# Substitutions in a nanobody against a cis-CaaD-like tautomerase

An arginine on one of the target's helices, hydrogen-bonded and salt-bridged by the starting nanobody, is the landmark of this site. The target is a tautomerase cis-CaaD-like domain-containing protein, and the site mixes charged side chains with a few nonpolar ones. All structures and binding effects here are predicted from modelled interfaces, not measured.

Target sequence: MPLWHIYHPANTYSEQDKQDFARDITELYTSFGLPAFYVVVLFVEVGESDFYVGGKPSGDTVRIVVEHLARHLDDPEMRRRSTDRLDSIMVPYTRDRGLHWEFHTYESPRDLWKIAGQFPPPAGSEAEKAWARENKPIPY

Starting nanobody: QVQLVESGGGLVQPGRSLRLSCAASGYDFRYYSMAWYRQAPGKQRELVASITLSGTTRYADSVKGRFTISRDNGKNTVYLQMNSLKPEDTAVYYCNVGSDSYWGQGTQVTVSS

Modelled complex:
């Protein structure tokens, strides 16, 4: 499961922006064969009095935390390439709007992950492909 | 090594059209957002247009309706079709791979009588 927490100031993203941003994120992961429903995107508005950078209030920073469970990368070069791709998805909604942004990715053990009562099928398995085709968990 | 090479700039009269191309290499083009920026003398570099991997486009207000960004993943190329050019469009146009890390060298567009 790619889980994205997008922490942003008030009045940063319209409903259409959120739909577009979430679609762009989902397209990246489905292009790698993940079921679309694995991708969860949460937009979290943070009030101006609650958002600090360098000890000062910030009204123009977007902070993104990405968690990966469905796929893990151990090669530093592959991690860097993945990070560059994530950055490019964010840029139309951050840099191109004059916003500062920062993100990081962390990976969690697959064995601590369930969807609707099931441990998800192994990466690249026929069961995962079936979940992708159906876009929902099914018995396997 | 990432390389971005712009082409298609030139001197044109107001109201005419140009098509800019950006040939990309050294990375897997289809997974990245692409953008065109421009910089006029004495001004800051500004966004002109962007296109995401899913084809979502965005335009600066000053170019909406006149410029069109597109991409061809088979040719690793992003395009900027510039119609109804105005003197205010005079700038060096830069191709960007969706981050500050990778910029082309730029192509000059001059719109003048």

Numbering is sequential along each chain. The landmark is target Arg95, contacted by nanobody Tyr37, Asn96 and Asp100. Each candidate is built on the working design, the best so far, and compared with it. Substitutions are always in the nanobody.

## Y31L, S99G and D100G

Is the nanobody predicted to bind worse after these substitutions?

Result: No, it is predicted to bind better, and this candidate becomes the working design. In CDR1, Leu31 keeps the tyrosine's packing against target Leu28, Phe32 and Arg85 but leaves Ser31. Leucine plausibly suits this largely nonpolar patch. In CDR3, position 99 still only grazes the target, Gly100 gives up the salt bridge to Arg95, and the Gly98 backbone gains a hydrogen bond to target Ser88. No single substitution can take the credit.

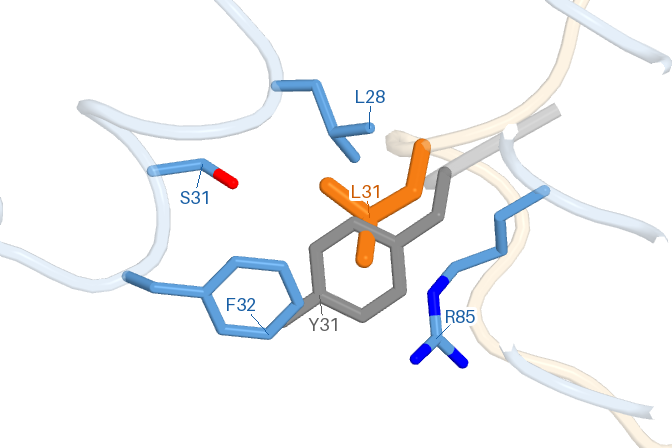
Y31L beside target Leu28, Ser31, Phe32 and Arg85, with the old side chain gray, the new one orange and target residues blue. Dashes in these pictures mark polar contacts in a single prediction; the discussion ignores those that don't recur across predictions.

## R30Y and Y32W

What do these CDR1 substitutions do to the strength of the complex?

Result: They are predicted to weaken it greatly. Tyr30 loses the arginine's faint touch on target Ser31. Trp32 keeps the tyrosine's packing on target Asp84, Arg85 and Ser88 and also reaches Arg81. Nanobody Asp28 gains a salt bridge to Arg85, and Ser101 and Tyr102 bond to Asp84, while Gly98 loses its bond to Ser88. These mostly added contacts do not explain the decline.

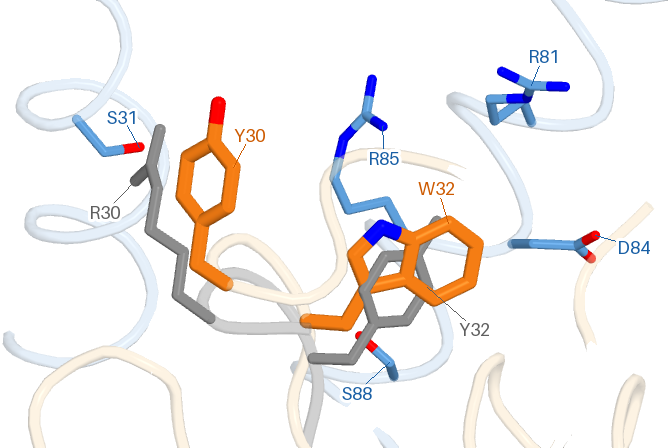
Y32W and R30Y with target Ser31, Arg81, Asp84, Arg85 and Ser88.

## T52G

What is the binding consequence of T52G?

Result: Predicted binding is reduced. Thr52 in CDR2 hydrogen-bonds to target Asp24 and packs on Asp24 and Pro92, whereas glycine only brushes Asp24. Nanobody Leu53 also loses its packing there. New hydrogen bonds from Ser33 to target Ser88 and from the Ser54 backbone to Asp24 apparently cannot replace threonine's combination of hydroxyl and methyl.

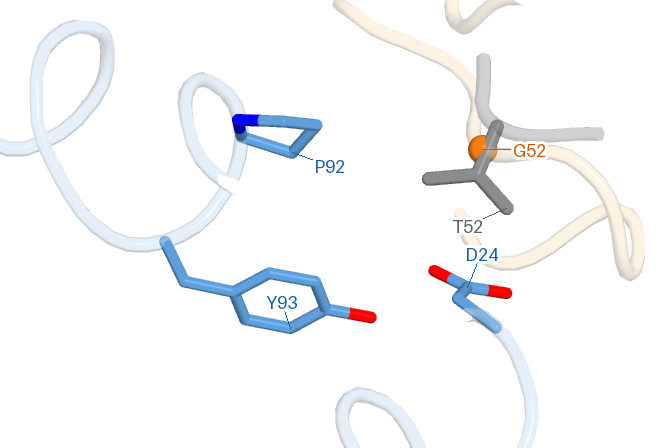
T52G with target Asp24, Pro92 and Tyr93.

## S54R

Does S54R leave a weaker binder than the working design?

Result: No, it is expected to bind better, and Arg54 is carried forward. Serine at this CDR2 position hydrogen-bonds to target Asp24. Arginine forms salt bridges with Asp20 and Asp24 and lies along Arg23, Asp24 and Glu27, while nanobody Ser33 gains a bond to Ser88. A long, positive side chain with a broad guanidinium tip probably complements this mostly acidic helix face.

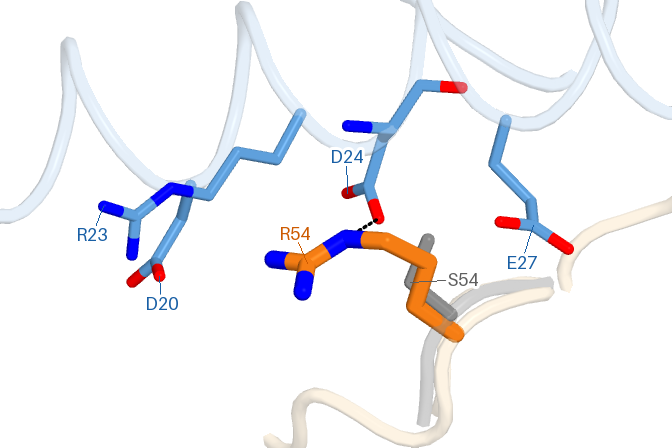
S54R with target Asp20, Arg23, Asp24 and Glu27.

## S33D, R58T and G99N

How do these substitutions affect the strength of the complex?

Result: The modelled complex is far weaker. It has no reliable binding pose, so only the earlier contacts offer clues. Ser33 in CDR1 hydrogen-bonds to target Ser88 and packs on Pro92, Arg58 in CDR2 rests on Arg97, and Gly99 in CDR3 skims the same helix as Ser33. Aspartate or asparagine may crowd that helix, but the effects cannot be separated.

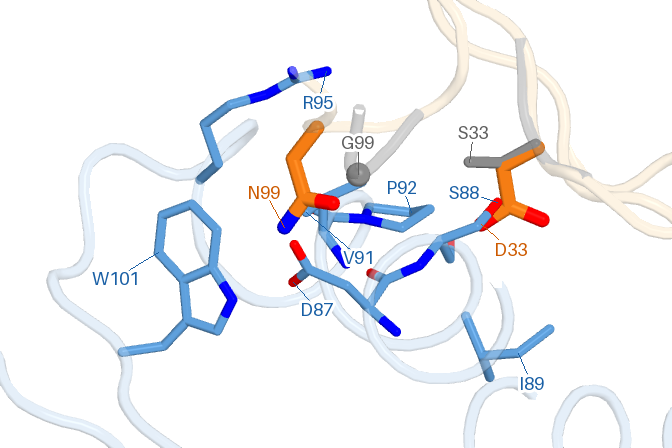
S33D and G99N, overlaid on the earlier design's pose, with target Asp87, Ser88, Ile89, Val91, Pro92, Arg95 and Trp101.

## Y32L and L53A

What follows for binding from this pair?

Result: Predicted binding is sharply reduced, and the candidate cannot be placed with confidence. In the working design, Tyr32 covers target Asp84, Arg85 and Ser88, while Leu53 in CDR2 spans Asp24, Glu27, Leu28 and Ile89. Shrinking both probably removes buried surface, though either could dominate.

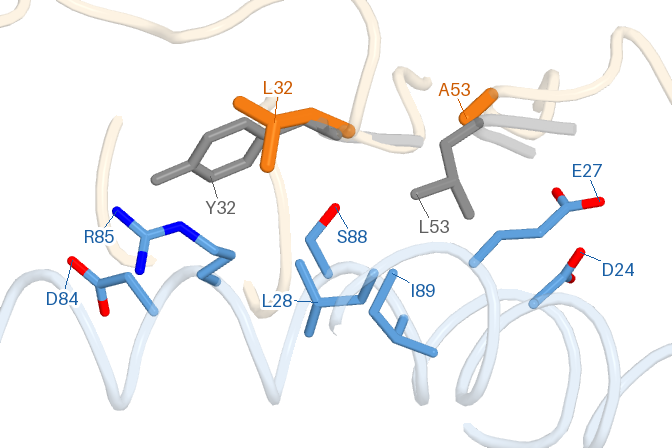
Y32L and L53A with target Asp24, Glu27, Leu28, Asp84, Arg85, Ser88 and Ile89.

## S50Y, L53R and R54E

Is binding worse after these CDR2 substitutions?

Result: Yes, it is predicted to be much worse, with no dependable pose. Tyrosine adds bulk where Ser50 only grazes target Asp96. Arginine brings charge where Leu53 meets nonpolar Leu28 and Ile89. Glutamate reverses the charge that paired Arg54 with Asp20 and Asp24. Each is a plausible cause.

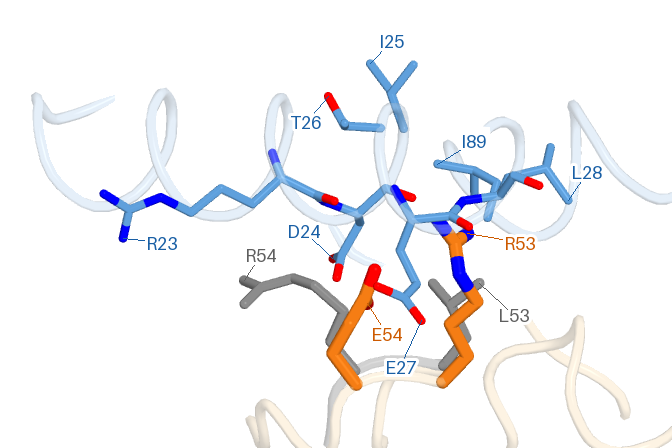
L53R and R54E, overlaid on the earlier design's pose, with target Arg23, Asp24, Ile25, Thr26, Glu27, Leu28 and Ile89.

## T52M and G99D

What do these substitutions do to the complex?

Result: They weaken it greatly in the prediction, leaving the pose uncertain. Methionine lacks the hydroxyl with which Thr52 bonds to target Asp24, and it needs more room beside Pro92. Aspartate puts a negative charge where Gly99 passes near target Asp84 and Asp87. Crowding, repulsion or both may be responsible.

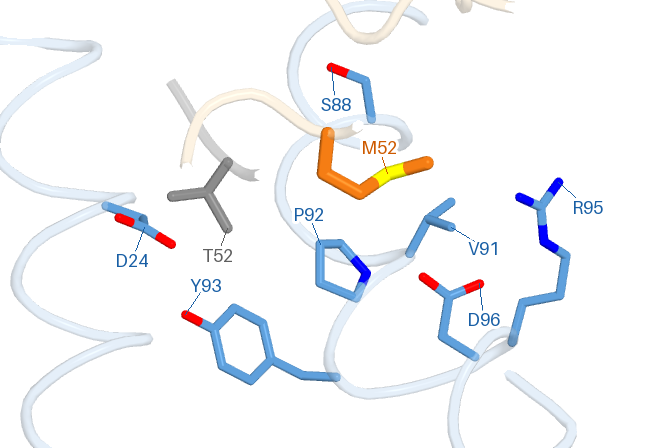
T52M with target Asp24, Ser88, Val91, Pro92, Tyr93, Arg95 and Asp96.

## T56I and G100D

How does binding respond to this pair?

Result: Predicted binding is enhanced, and both substitutions join the working design. Ile56 in CDR2 packs on target Asp20, as threonine does. Asp100 restores the salt bridge to Arg95. The Gly99 backbone now bonds to Arg95 too, and nanobody Ser101 and Tyr102 bond to Asp84. Meanwhile Arg54 loses its bridge to Asp20, and Ser33 its bond to the Ser88 side chain. Firmer CDR3 anchoring is a plausible explanation, but neither substitution is tested alone.

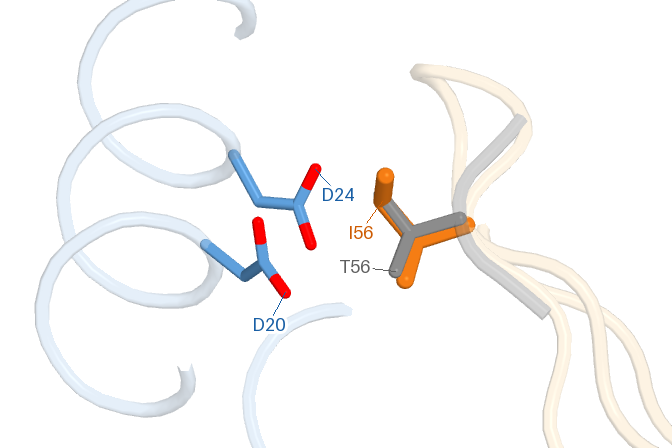
T56I with target Asp20 and Asp24.

## R54K

Is the lysine version a poorer binder than the working design?

Result: Yes, it is predicted to bind far worse. Arg54 forms a salt bridge with target Asp24 and packs along Arg23, Asp24 and Glu27. Lysine still touches both acids, but moves its salt bridge to Glu27 and leaves Arg23. Positive charge alone seems insufficient: the flat guanidinium group and its pairing with Asp24 probably matter.

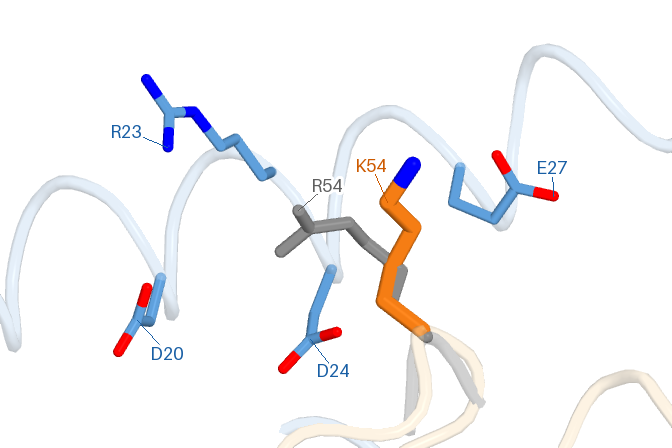
R54K with target Asp20, Arg23, Asp24 and Glu27.

## R58N

What does R58N do to the strength of the complex?

Result: Nothing notable is predicted, and the working design keeps Arg58. This arginine packs on target Arg97, bringing like charges together, whereas asparagine makes no lasting contact. Lost packing and relieved repulsion may cancel, or the position may simply contribute little.

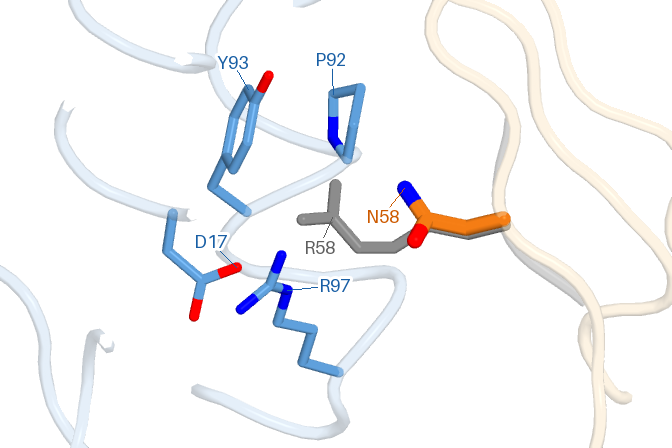
R58N with target Asp17, Pro92, Tyr93 and Arg97.

## T52N and G99N

What is the effect of these two asparagines on binding?

Result: Computed binding is greatly reduced. Asn52 keeps the hydrogen bond to target Asp24 but loses threonine's packing on Asp24 and Pro92. Asn99 rests on target Asp87 and loses glycine's backbone bond to Arg95. Nanobody Ser101 also releases Asp84, although Arg54 regains its bridge to Asp20. Poorer fit in either loop could account for the drop.

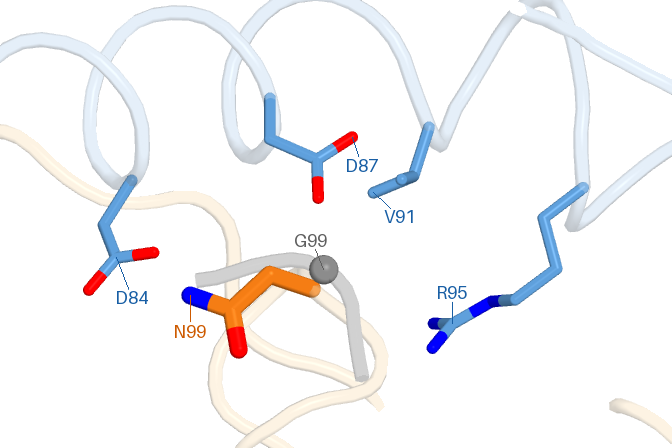
G99N with target Asp84, Asp87, Val91 and Arg95.

## S33V

Does the nanobody bind worse with S33V?

Result: Yes, far worse according to the prediction. Valine keeps the main-chain hydrogen bond to target Ser88 and packs on Ser88 and Pro92, but it lacks the hydroxyl that bonds to the Ser88 backbone. Nanobody Thr52 also loses contact with Pro92. Arg54 gains bonds to Asp20 and Tyr102 packs on Asp84, apparently without compensating. This spot seems to need a small hydrogen-bond donor.

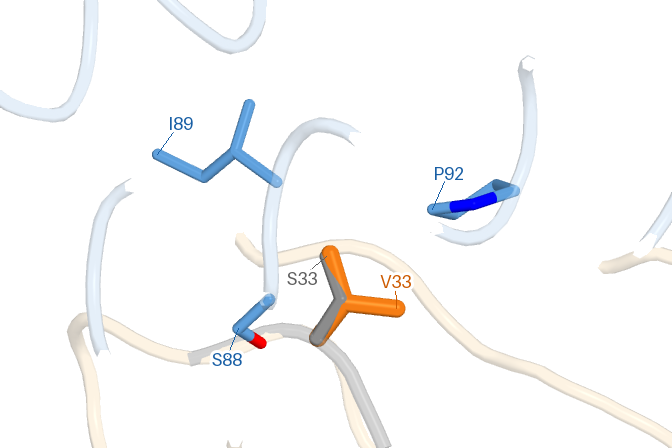
S33V with target Ser88, Ile89 and Pro92.

## L31P, S33H and T52A

How does the strength of the complex change with these substitutions?

Result: It is predicted to fall steeply, and no trustworthy pose emerges. Proline constrains CDR1 where Leu31 meets target Leu28, Phe32 and Arg85. Histidine is much bulkier than Ser33 beside Ser88, and alanine cannot make Thr52's bond to Asp24. Any of these could contribute.

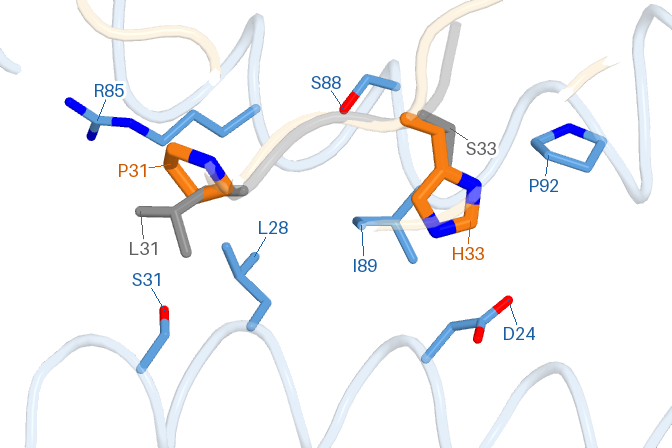
L31P and S33H with target Asp24, Leu28, Ser31, Arg85, Ser88, Ile89 and Pro92.

## S33R and S101D

What do these substitutions mean for binding?

Result: Expected binding is much reduced, with the pose unresolved. Arginine may be too large for Ser33's place against target Ser88 and Pro92. In CDR3, aspartate replaces a serine that bonds to target Asp84, so the acids may repel. Their separate effects are unknown.

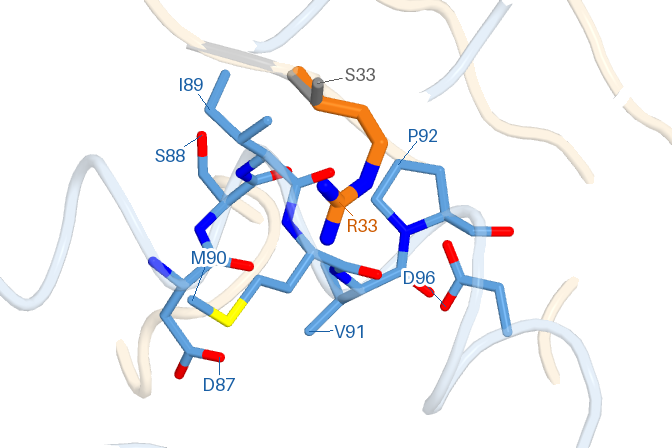
S33R, overlaid on the earlier design's pose, with target Asp87, Ser88, Ile89, Met90, Val91, Pro92 and Asp96.

## The best design

The best design carries Y31L, S54R, T56I and S99G, with position 100 back to its original aspartate. It is predicted to bind far better than the starting nanobody, and its interface is modelled with confidence.

Final sequence: QVQLVESGGGLVQPGRSLRLSCAASGYDFRLYSMAWYRQAPGKQRELVASITLRGITRYADSVKGRFTISRDNGKNTVYLQMNSLKPEDTAVYYCNVGGDSYWGQGTQVTVSS

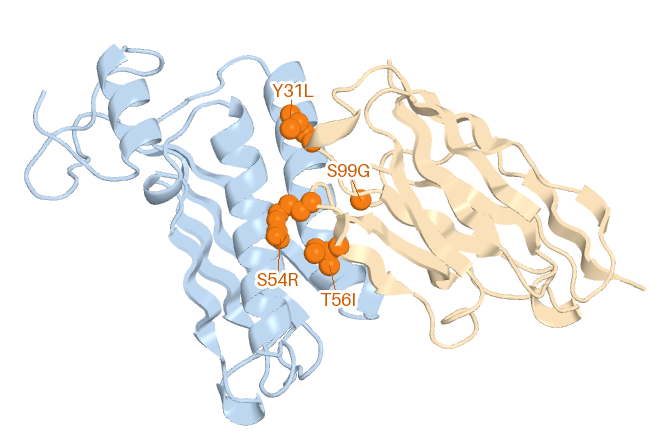
The final complex, with the target pale blue, the nanobody pale orange and side chains that differ from the start as orange spheres.

## What this target wants

Single substitutions give the clearest guidance. The predictions favor arginine at nanobody position 54 against target Asp24, threonine at 52 between Asp24 and Pro92, and serine at 33 against Ser88. Position 58 accepts arginine or asparagine.

With less certainty, they favor leucines at 31 and 53 around target Leu28, tyrosine at 32 against Arg85 and Ser88, and isoleucine at 56 beside Asp20. In CDR3, Gly99 and Asp100 join nanobody Tyr37 and Asn96 around target Arg95, while the hydroxyls of Ser101 and Tyr102 meet Asp84.

The predictions disfavor lysine at 54, glycine at 52 and valine at 33. Other replacements at 32, 33, 52 and 53, and asparagine or aspartate at 99, fare badly in combinations. Overall, they favor close fit and well-placed hydrogen bonds over simply adding contacts.